Q: How can a small protein hold a surface that combines a strand's polar backbone, greasy side chains and scattered charges? The target is a predicted lactate-responsive LysR-family regulator from an unclassified Psychrobacter, possibly just one domain of it.

Target sequence: MIEEGFDLAIRTAELEDSSLIARRLIDSQWVICATPDYLERHGTPQTPEQLRSHECLVYKFDHTANGIWPLYIDGTEQLLPVQGRFHSNHLNAIKQATLSDLGIAFLPQALVYEEMQQNTLIQILQRFTRKKMGMYAVYPKARQPDQKLKLLVAHLRESLHQKQAYYC

Starting minibinder: NDVEEEEFEYVVSKNGNEVKLKVTRIFSKDKGIFTLFIKIDPFTKKTIKLLVEFLVKLIKEMIKEFHKKLMKLFSRKYKKKKKK

In silico complex, binder last:
Amino acid sequence: MIEEGFDLAIRTAELEDSSLIARRLIDSQWVICATPDYLERHGTPQTPEQLRSHECLVYKFDHTANGIWPLYIDGTEQLLPVQGRFHSNHLNAIKQATLSDLGIAFLPQALVYEEMQQNTLIQILQRFTRKKMGMYAVYPKARQPDQKLKLLVAHLRESLHQKQAYYC
Amino acid sequence: NDVEEEEFEYVVSKNGNEVKLKVTRIFSKDKGIFTLFIKIDPFTKKTIKLLVEFLVKLIKEMIKEFHKKLMKLFSRKYKKKKKK
């Protein structure tokens, strides 16, 4: 049972309890991306099904290949198996392999935002990926008069928004 | 077994100010929701700057861990469907 005496909670879901105050801190999402050179050589997939003919860089958390990408197809989330020869349990290694033209990756936007701005990575299949998810600061409504809590949340939001695109 | 719970304690100090944080991290497997419950001691106006600096780092780590847990959850759901 979670202790009720917390000062602040951080959640990845919207508030459903009217006794709690929620302030949106940042948004997060995942993107499918590859280099222009990879796409020129191998074609740009236009549908999730076409990913099966591409080298997909697999994020792996055990010794079996578990490249499962949750994609939205026809308004529903479907679990799409992808395959490829490069596997890693480190997201930064997946990013570096993507930058080396080895294939297509599914990565947090925050990890590759600058590369997308510079066109060294191209986002693809955008309409098939999960929409942005909010992250919220949450505290009891009874704590609303507490000025130090309001200051903390406001400054936290400001600090995160200075690099908002980087975290999203 | 629908939730994963971990507890952490942190002591953060700078320029004579010290703050202790107790963090309970909950991942709800059935909802795919990540929650950090944070208790701060002392929680005063003069420790807010130190708290913001630390909490920004904690949130960055939370984002990375959340994505890892979601991908693991999706892979396990797929394996269950494949067996049927």

A: In general, it must satisfy the polar groups it buries while fitting nonpolar surfaces together. Every structure and binding outcome here is computed, and nothing is measured.

Q: In round one, binder Ile63 goes to Pro, Lys72 to Asn and Tyr78 to Phe. These helix residues touch target Met135, Phe61 and the Ile68/Leu79/Pro81 patch, respectively. Would you expect a looser hold?

A: Yes, the predicted hold is far looser. The binder shifts, Pro63 meets target Trp30 and Pro108, and Asn72 and Phe78 find no steady partner. Proline may distort the helix, though the substitutions are not separated.

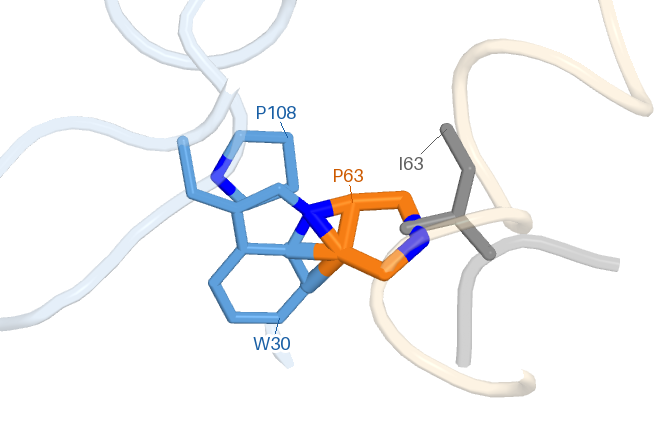
Ile63 to Pro near target Trp30 and Pro108, with the old binder overlaid on the new pose, the old side chain gray, the new orange and target residues blue. Each close-up shows one of several predicted models, with close polar atoms joined by dashes; the text counts only contacts that most of the models share.

Q: Next come binder Phe43 to Tyr, Ile48 to Val and Tyr78 to Asp. Loop residue Phe43 touches target Asp7, Lys148, Leu149 and Leu152; helix residue Ile48 touches target Lys148, Leu151 and Leu152; Tyr78 covers its patch. I claim this beats the parent sequence. Agree?

A: Disagree; it is predicted to bind worse. Tyr43 and Asp78 lack steady contacts, and Val48 moves to target His155. Losing both aromatic contacts plausibly hurts.

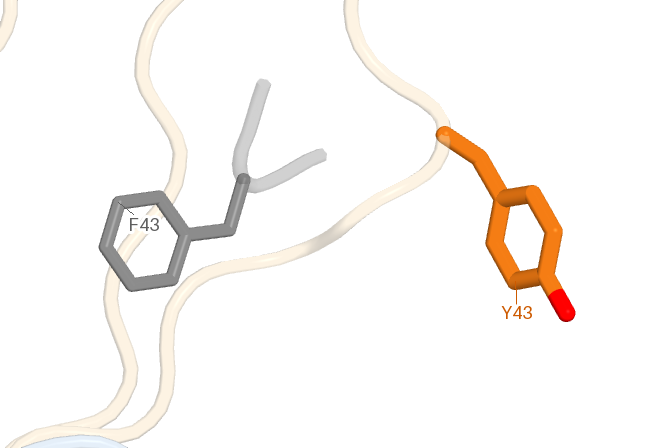
Phe43 to Tyr, with the old binder overlaid on the new pose.

Q: Binder Leu51 to Val and Lys72 to Leu alter helix residues that graze target Leu152 and rest on target Phe61, respectively. Gain, loss or wash?

A: A predicted wash. Val51 meets Leu152 and Leu72 keeps Phe61, suggesting that this ring contact needs no charge.

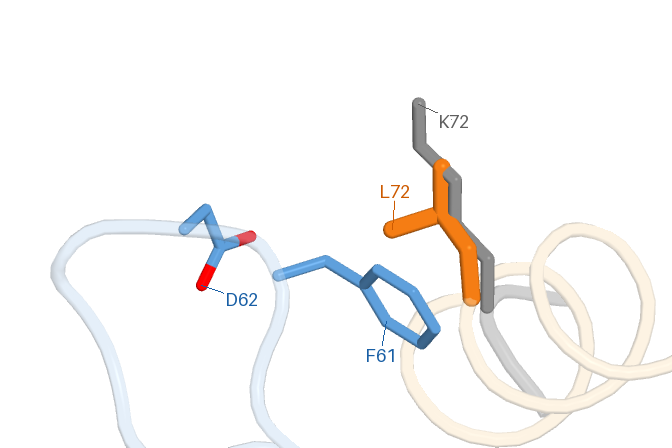
Lys72 to Leu beside target Phe61 and Asp62.

Q: Take binder Ile38 to Arg and Ile59 to Met. Strand residue Ile38 pairs its backbone with target Asp7 and Leu8 and touches Ile10; helix residue Ile59 touches target Ile10, Leu156 and Leu160. Does the hold loosen?

A: Yes, drastically in the prediction, and no reliable bound arrangement emerges. Burying arginine's charge could be costly, but there are no trustworthy contacts to confirm that.

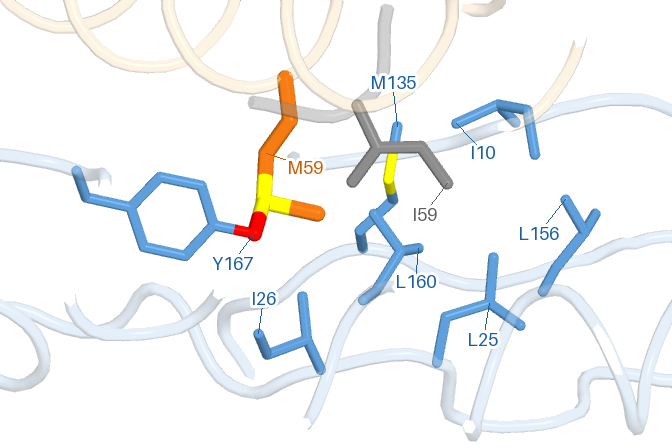
Ile59 to Met with target residues including Ile10, Leu156 and Leu160.

Q: Binder Phe43 to Leu and Ile48 to Phe both change contacts around target Lys148 and Leu152. A better binder, agree or disagree?

A: Disagree; it is modelled as about equal. Leu43 retains only target Lys148, while Phe48 reaches target Leu151, Leu152 and His155. The larger residue may compensate for the smaller.

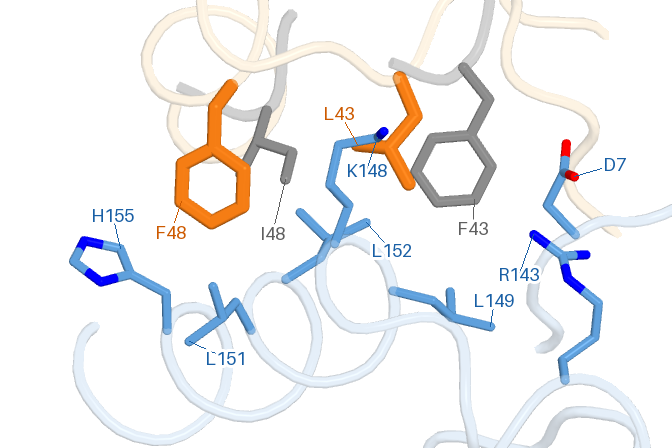
Phe43 to Leu and Ile48 to Phe near target Lys148, Leu151, Leu152 and His155.

Q: What about binder Ile48 to Ala alone, facing target Lys148, Leu151 and Leu152: gain, loss or wash?

A: A computed wash. Ala48 keeps just Leu152, so bulk here seems dispensable. The starting design remains the parent sequence.

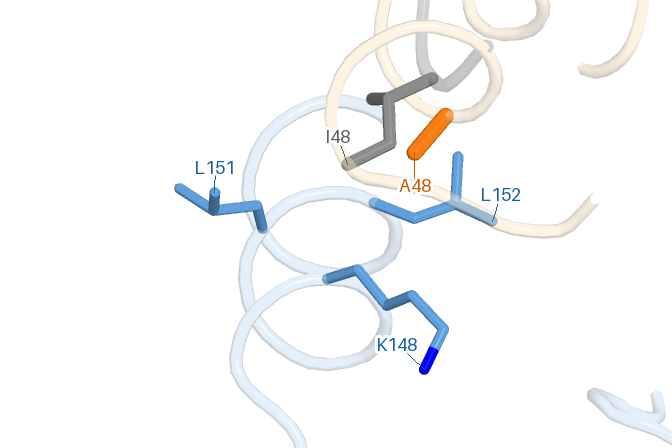
Ile48 to Ala beside target Lys148, Leu151 and Leu152.

Q: Binder Lys60 to Tyr replaces a helix residue with no steady target partner. Would you expect that to loosen the hold?

A: No, the predicted hold tightens. Tyr60 reaches target Ala110, probably covering surface that the flexible lysine leaves unused. This becomes the parent sequence.

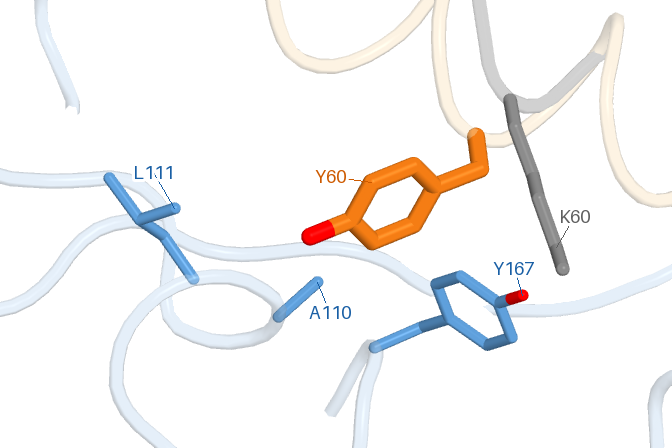
Lys60 to Tyr near target Ala110, Leu111 and Tyr167.

Q: Now consider binder Lys39 to His, Val52 to Lys and Tyr60 to Val. Strand residue Lys39 brushes target Asp7, while the helix pair touch target His155 and Ala110, respectively. I claim an improvement. Agree?

A: Disagree; predicted binding is worse. His39 hydrogen-bonds to target Gly5 and Asp7, Lys52 keeps His155, and Val60 trades Ala110 for target Tyr166. Losing the ring or adding charge at position 52 may outweigh the new bonds.

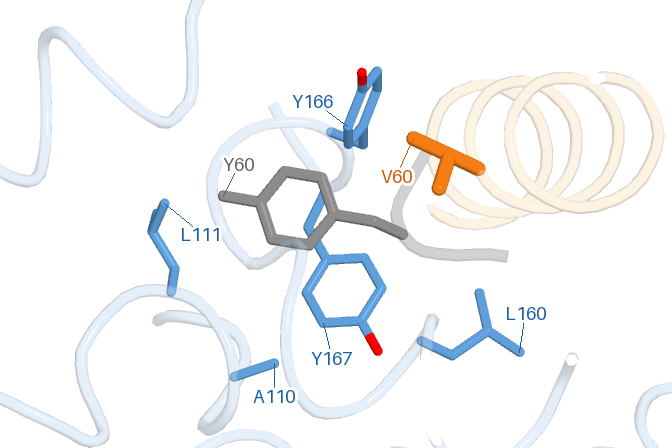
Tyr60 to Val with target residues including Ala110 and Tyr166.

Q: This round pairs binder Leu36 to Met with Arg76 to Tyr. Strand residue Leu36 bonds backbone to backbone with target Ile10; helix residue Arg76 has no steady contact. Gain, loss or wash?

A: A predicted gain, and both carry forward. Met36 keeps the backbone bond and also nestles against Ile10, while Tyr76 stays unengaged. That points toward better packing at position 36 without isolating it.

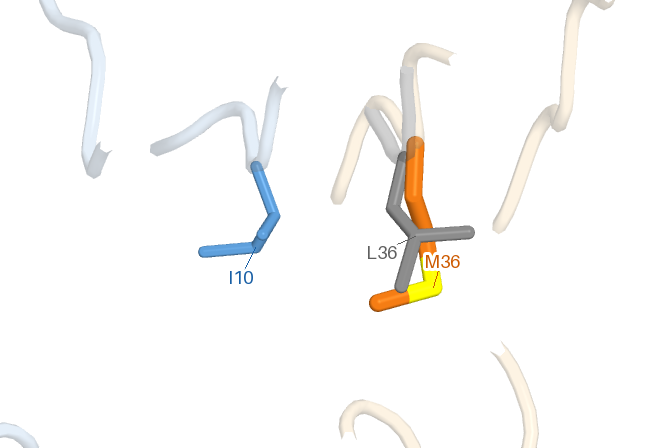
Leu36 to Met beside target Ile10.

Q: Consider binder Ile33 to Phe, Leu51 to Ile and Ile59 to Asn. Strand residue Ile33 touches target Arg11 and Ala13, Leu51 target Leu152, and Ile59 target Ile10, Leu156 and Leu160. A looser hold?

A: No, the modelled hold is about unchanged, and the parent sequence stays. Phe33 and Ile51 keep those partners, while Asn59 meets target Met135 and Leu160. Position 59 apparently tolerates some polarity.

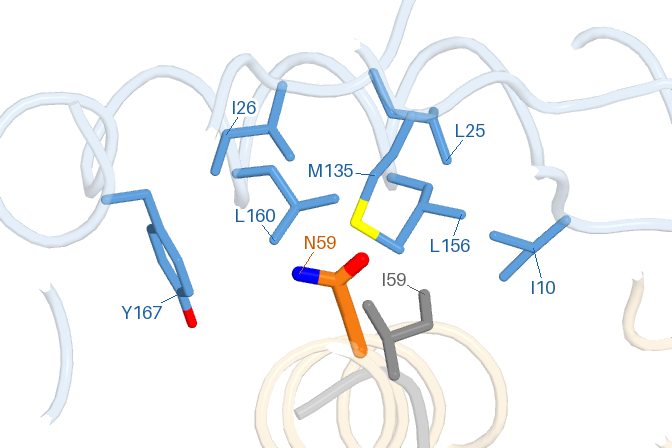
Ile59 to Asn with target residues including Ile10, Met135 and Leu160.

Q: Next are binder Phe37 to Lys, His67 to Arg and Phe74 to Leu. Strand residue Phe37 touches target Glu3, Phe6 and Ala9. On the helix, His67 sits among target Trp30, Leu91, Leu107 and Pro108, hydrogen-bonding to Phe106's backbone, and Phe74 touches target Trp30, Pro70 and Leu79. Better than the parent sequence, agree?

A: Disagree; it is predicted to bind far worse. Lys37 keeps only Phe6, Arg67 loses the hydrogen bond and lies against target Trp30 and Phe61, and Leu74 loses Trp30. The rings probably fit more closely, though no single loss can be blamed.

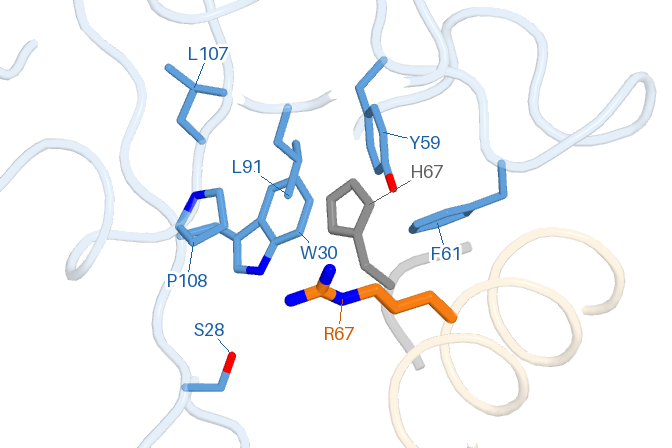
His67 to Arg with target residues including Trp30, Phe61 and Pro108.

Q: How about binder Phe34 to Leu, Lys72 to Arg and Phe74 to Tyr? Strand residue Phe34 bonds through its backbone to target Thr12, Lys72 touches target Phe61, and Phe74 target Trp30, Pro70 and Leu79. Gain, loss or wash?

A: A computed gain, and all three join the parent sequence. Leu34 and Arg72 preserve those contacts, while Tyr74 adds target Ile68. Broader ring coverage may help, but the credit belongs to the set.

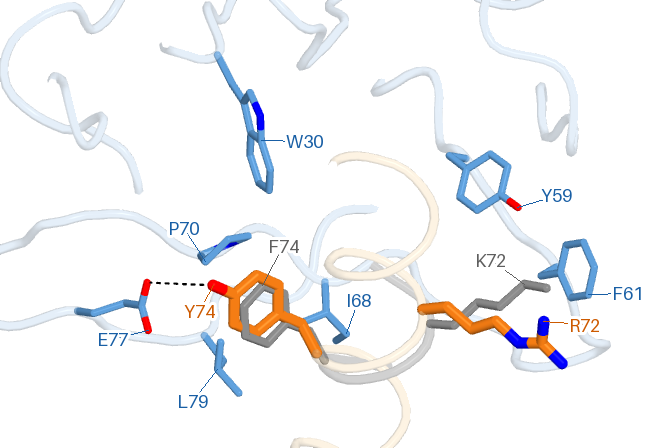
Phe74 to Tyr and Lys72 to Arg near target Trp30, Phe61, Ile68, Pro70 and Leu79.

Q: Take binder Glu5 to Phe, Leu34 to Lys and Lys79 to Val. Glu5, on the first strand, has no steady partner, Leu34 bonds to target Thr12, and helix residue Lys79 grazes target Thr64. Would the hold loosen?

A: Yes, the predicted loss is large. Phe5 stays unengaged, Lys34 keeps the backbone bonds, and Val79 grazes target Ala65. These local contacts explain little, although binder Ile38, Ile59 and Tyr60 lose packing against target Ile10, Met135 and Ala110, respectively.

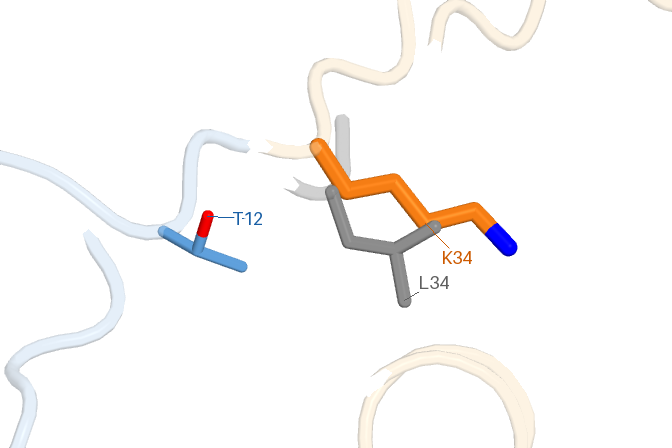
Leu34 to Lys beside target Thr12.

Q: Now binder Glu7 goes to Lys, Tyr74 to Arg and Lys77 to Arg. Strand residue Glu7 has no steady contact, Tyr74 covers target Trp30, Ile68, Pro70 and Leu79, and helix residue Lys77 brushes that leucine. I claim better binding. Agree?

A: Disagree; modelled binding is worse. Arg74 forms a salt bridge with target Glu77 but keeps only Leu79 from the patch. Lys7 grazes target Glu3, and Arg77 lacks a partner. The charge pair probably cannot repay the lost ring packing.

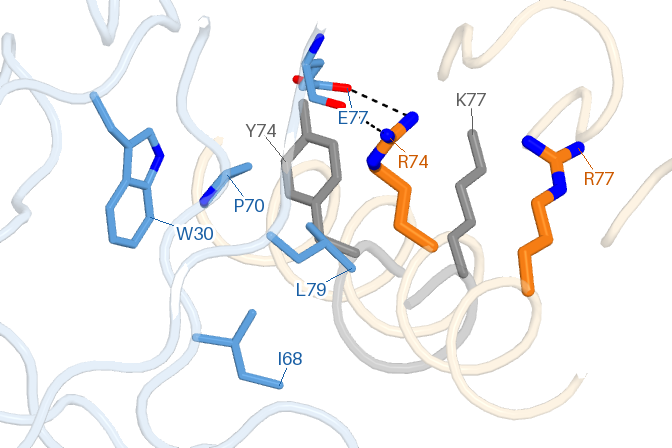
Tyr74 to Arg and Lys77 to Arg near target Trp30, Ile68, Pro70, Glu77 and Leu79.

Q: Binder Met36 to Ile changes the residue that both bonds to and leans on target Ile10. Gain, loss or wash?

A: A predicted wash, so Met36 stays. Ile36 preserves both interactions, suggesting that either shape fits.

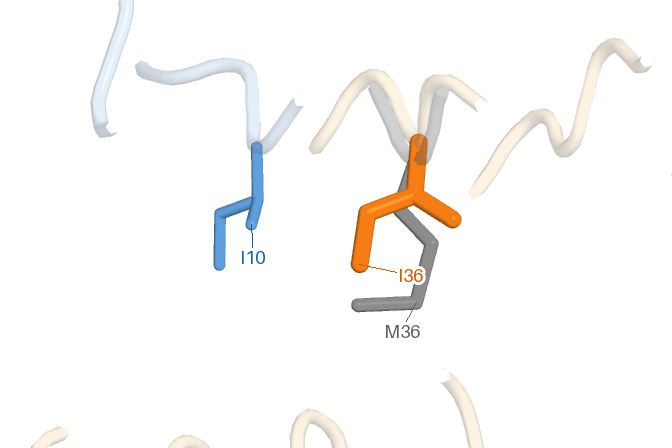
Met36 to Ile beside target Ile10.

Q: On the binder helix, take Lys64 to Leu, Leu70 to Ala and Lys79 to Glu. The originals touch target Leu91, Trp30 and, faintly, Thr64, respectively. Would you expect a looser hold?

A: No, the predicted hold is about the same. Leu64 adds target Pro108, Ala70 still meets Trp30, and Glu79 grazes target Asn66. These positions seem permissive, and the substitutions are not kept.

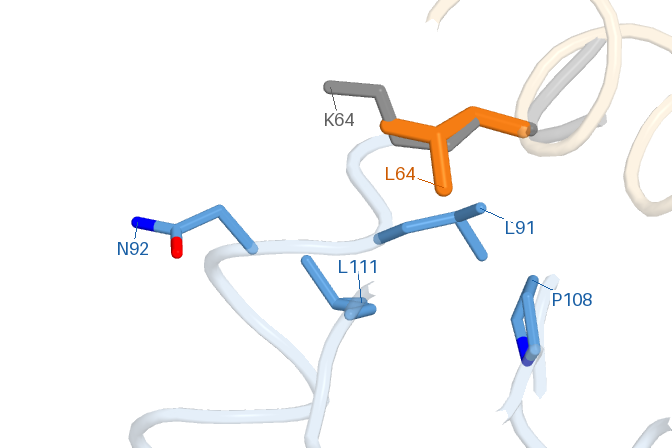
Lys64 to Leu near target Leu91, Asn92, Pro108 and Leu111.

Q: Which design comes out best overall?

A: The one carrying Phe34 to Leu, Leu36 to Met, Lys60 to Tyr, Lys72 to Arg, Phe74 to Tyr and Arg76 to Tyr. It is predicted to bind far better than the start, with a confidently modelled interface.

Final sequence: NDVEEEEFEYVVSKNGNEVKLKVTRIFSKDKGILTMFIKIDPFTKKTIKLLVEFLVKLIYEMIKEFHKKLMRLYSYKYKKKKKK

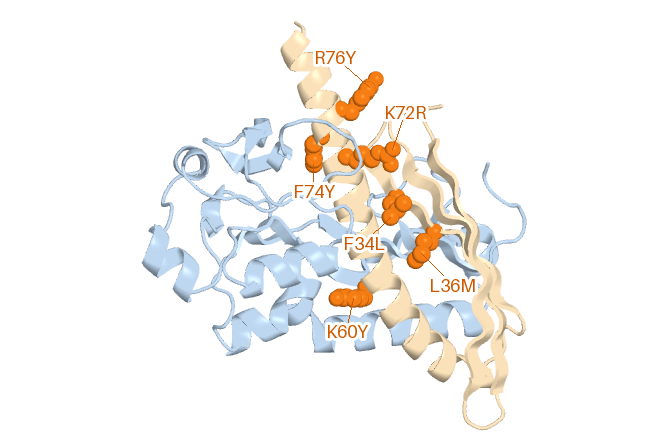
The final complex, with the target pale blue, the binder pale orange and side chains that differ from the start as orange spheres.

Q: So what does this target want from a binder?

A: The predictions favor a strand whose positions 34, 36 and 38 pair with the target backbone from Asp7 to Thr12, with Met or Ile at 36 against target Ile10. Alongside it, they favor a helix presenting nonpolar residues at 52, 55 and 56 to target Leu152 through Leu160. Rings feature further along: binder Tyr60 at target Ala110, His67 at target Trp30 and Phe106, and Tyr74 and Tyr78 around target Ile68 and Leu79. Binder position 48 tolerates a small side chain.

The predictions disfavor proline at binder position 63, positive charge at 34 or 38, and charged replacements for the rings at 37, 67, 74 or 78. Each of those warnings is an inference from substitutions made in combination.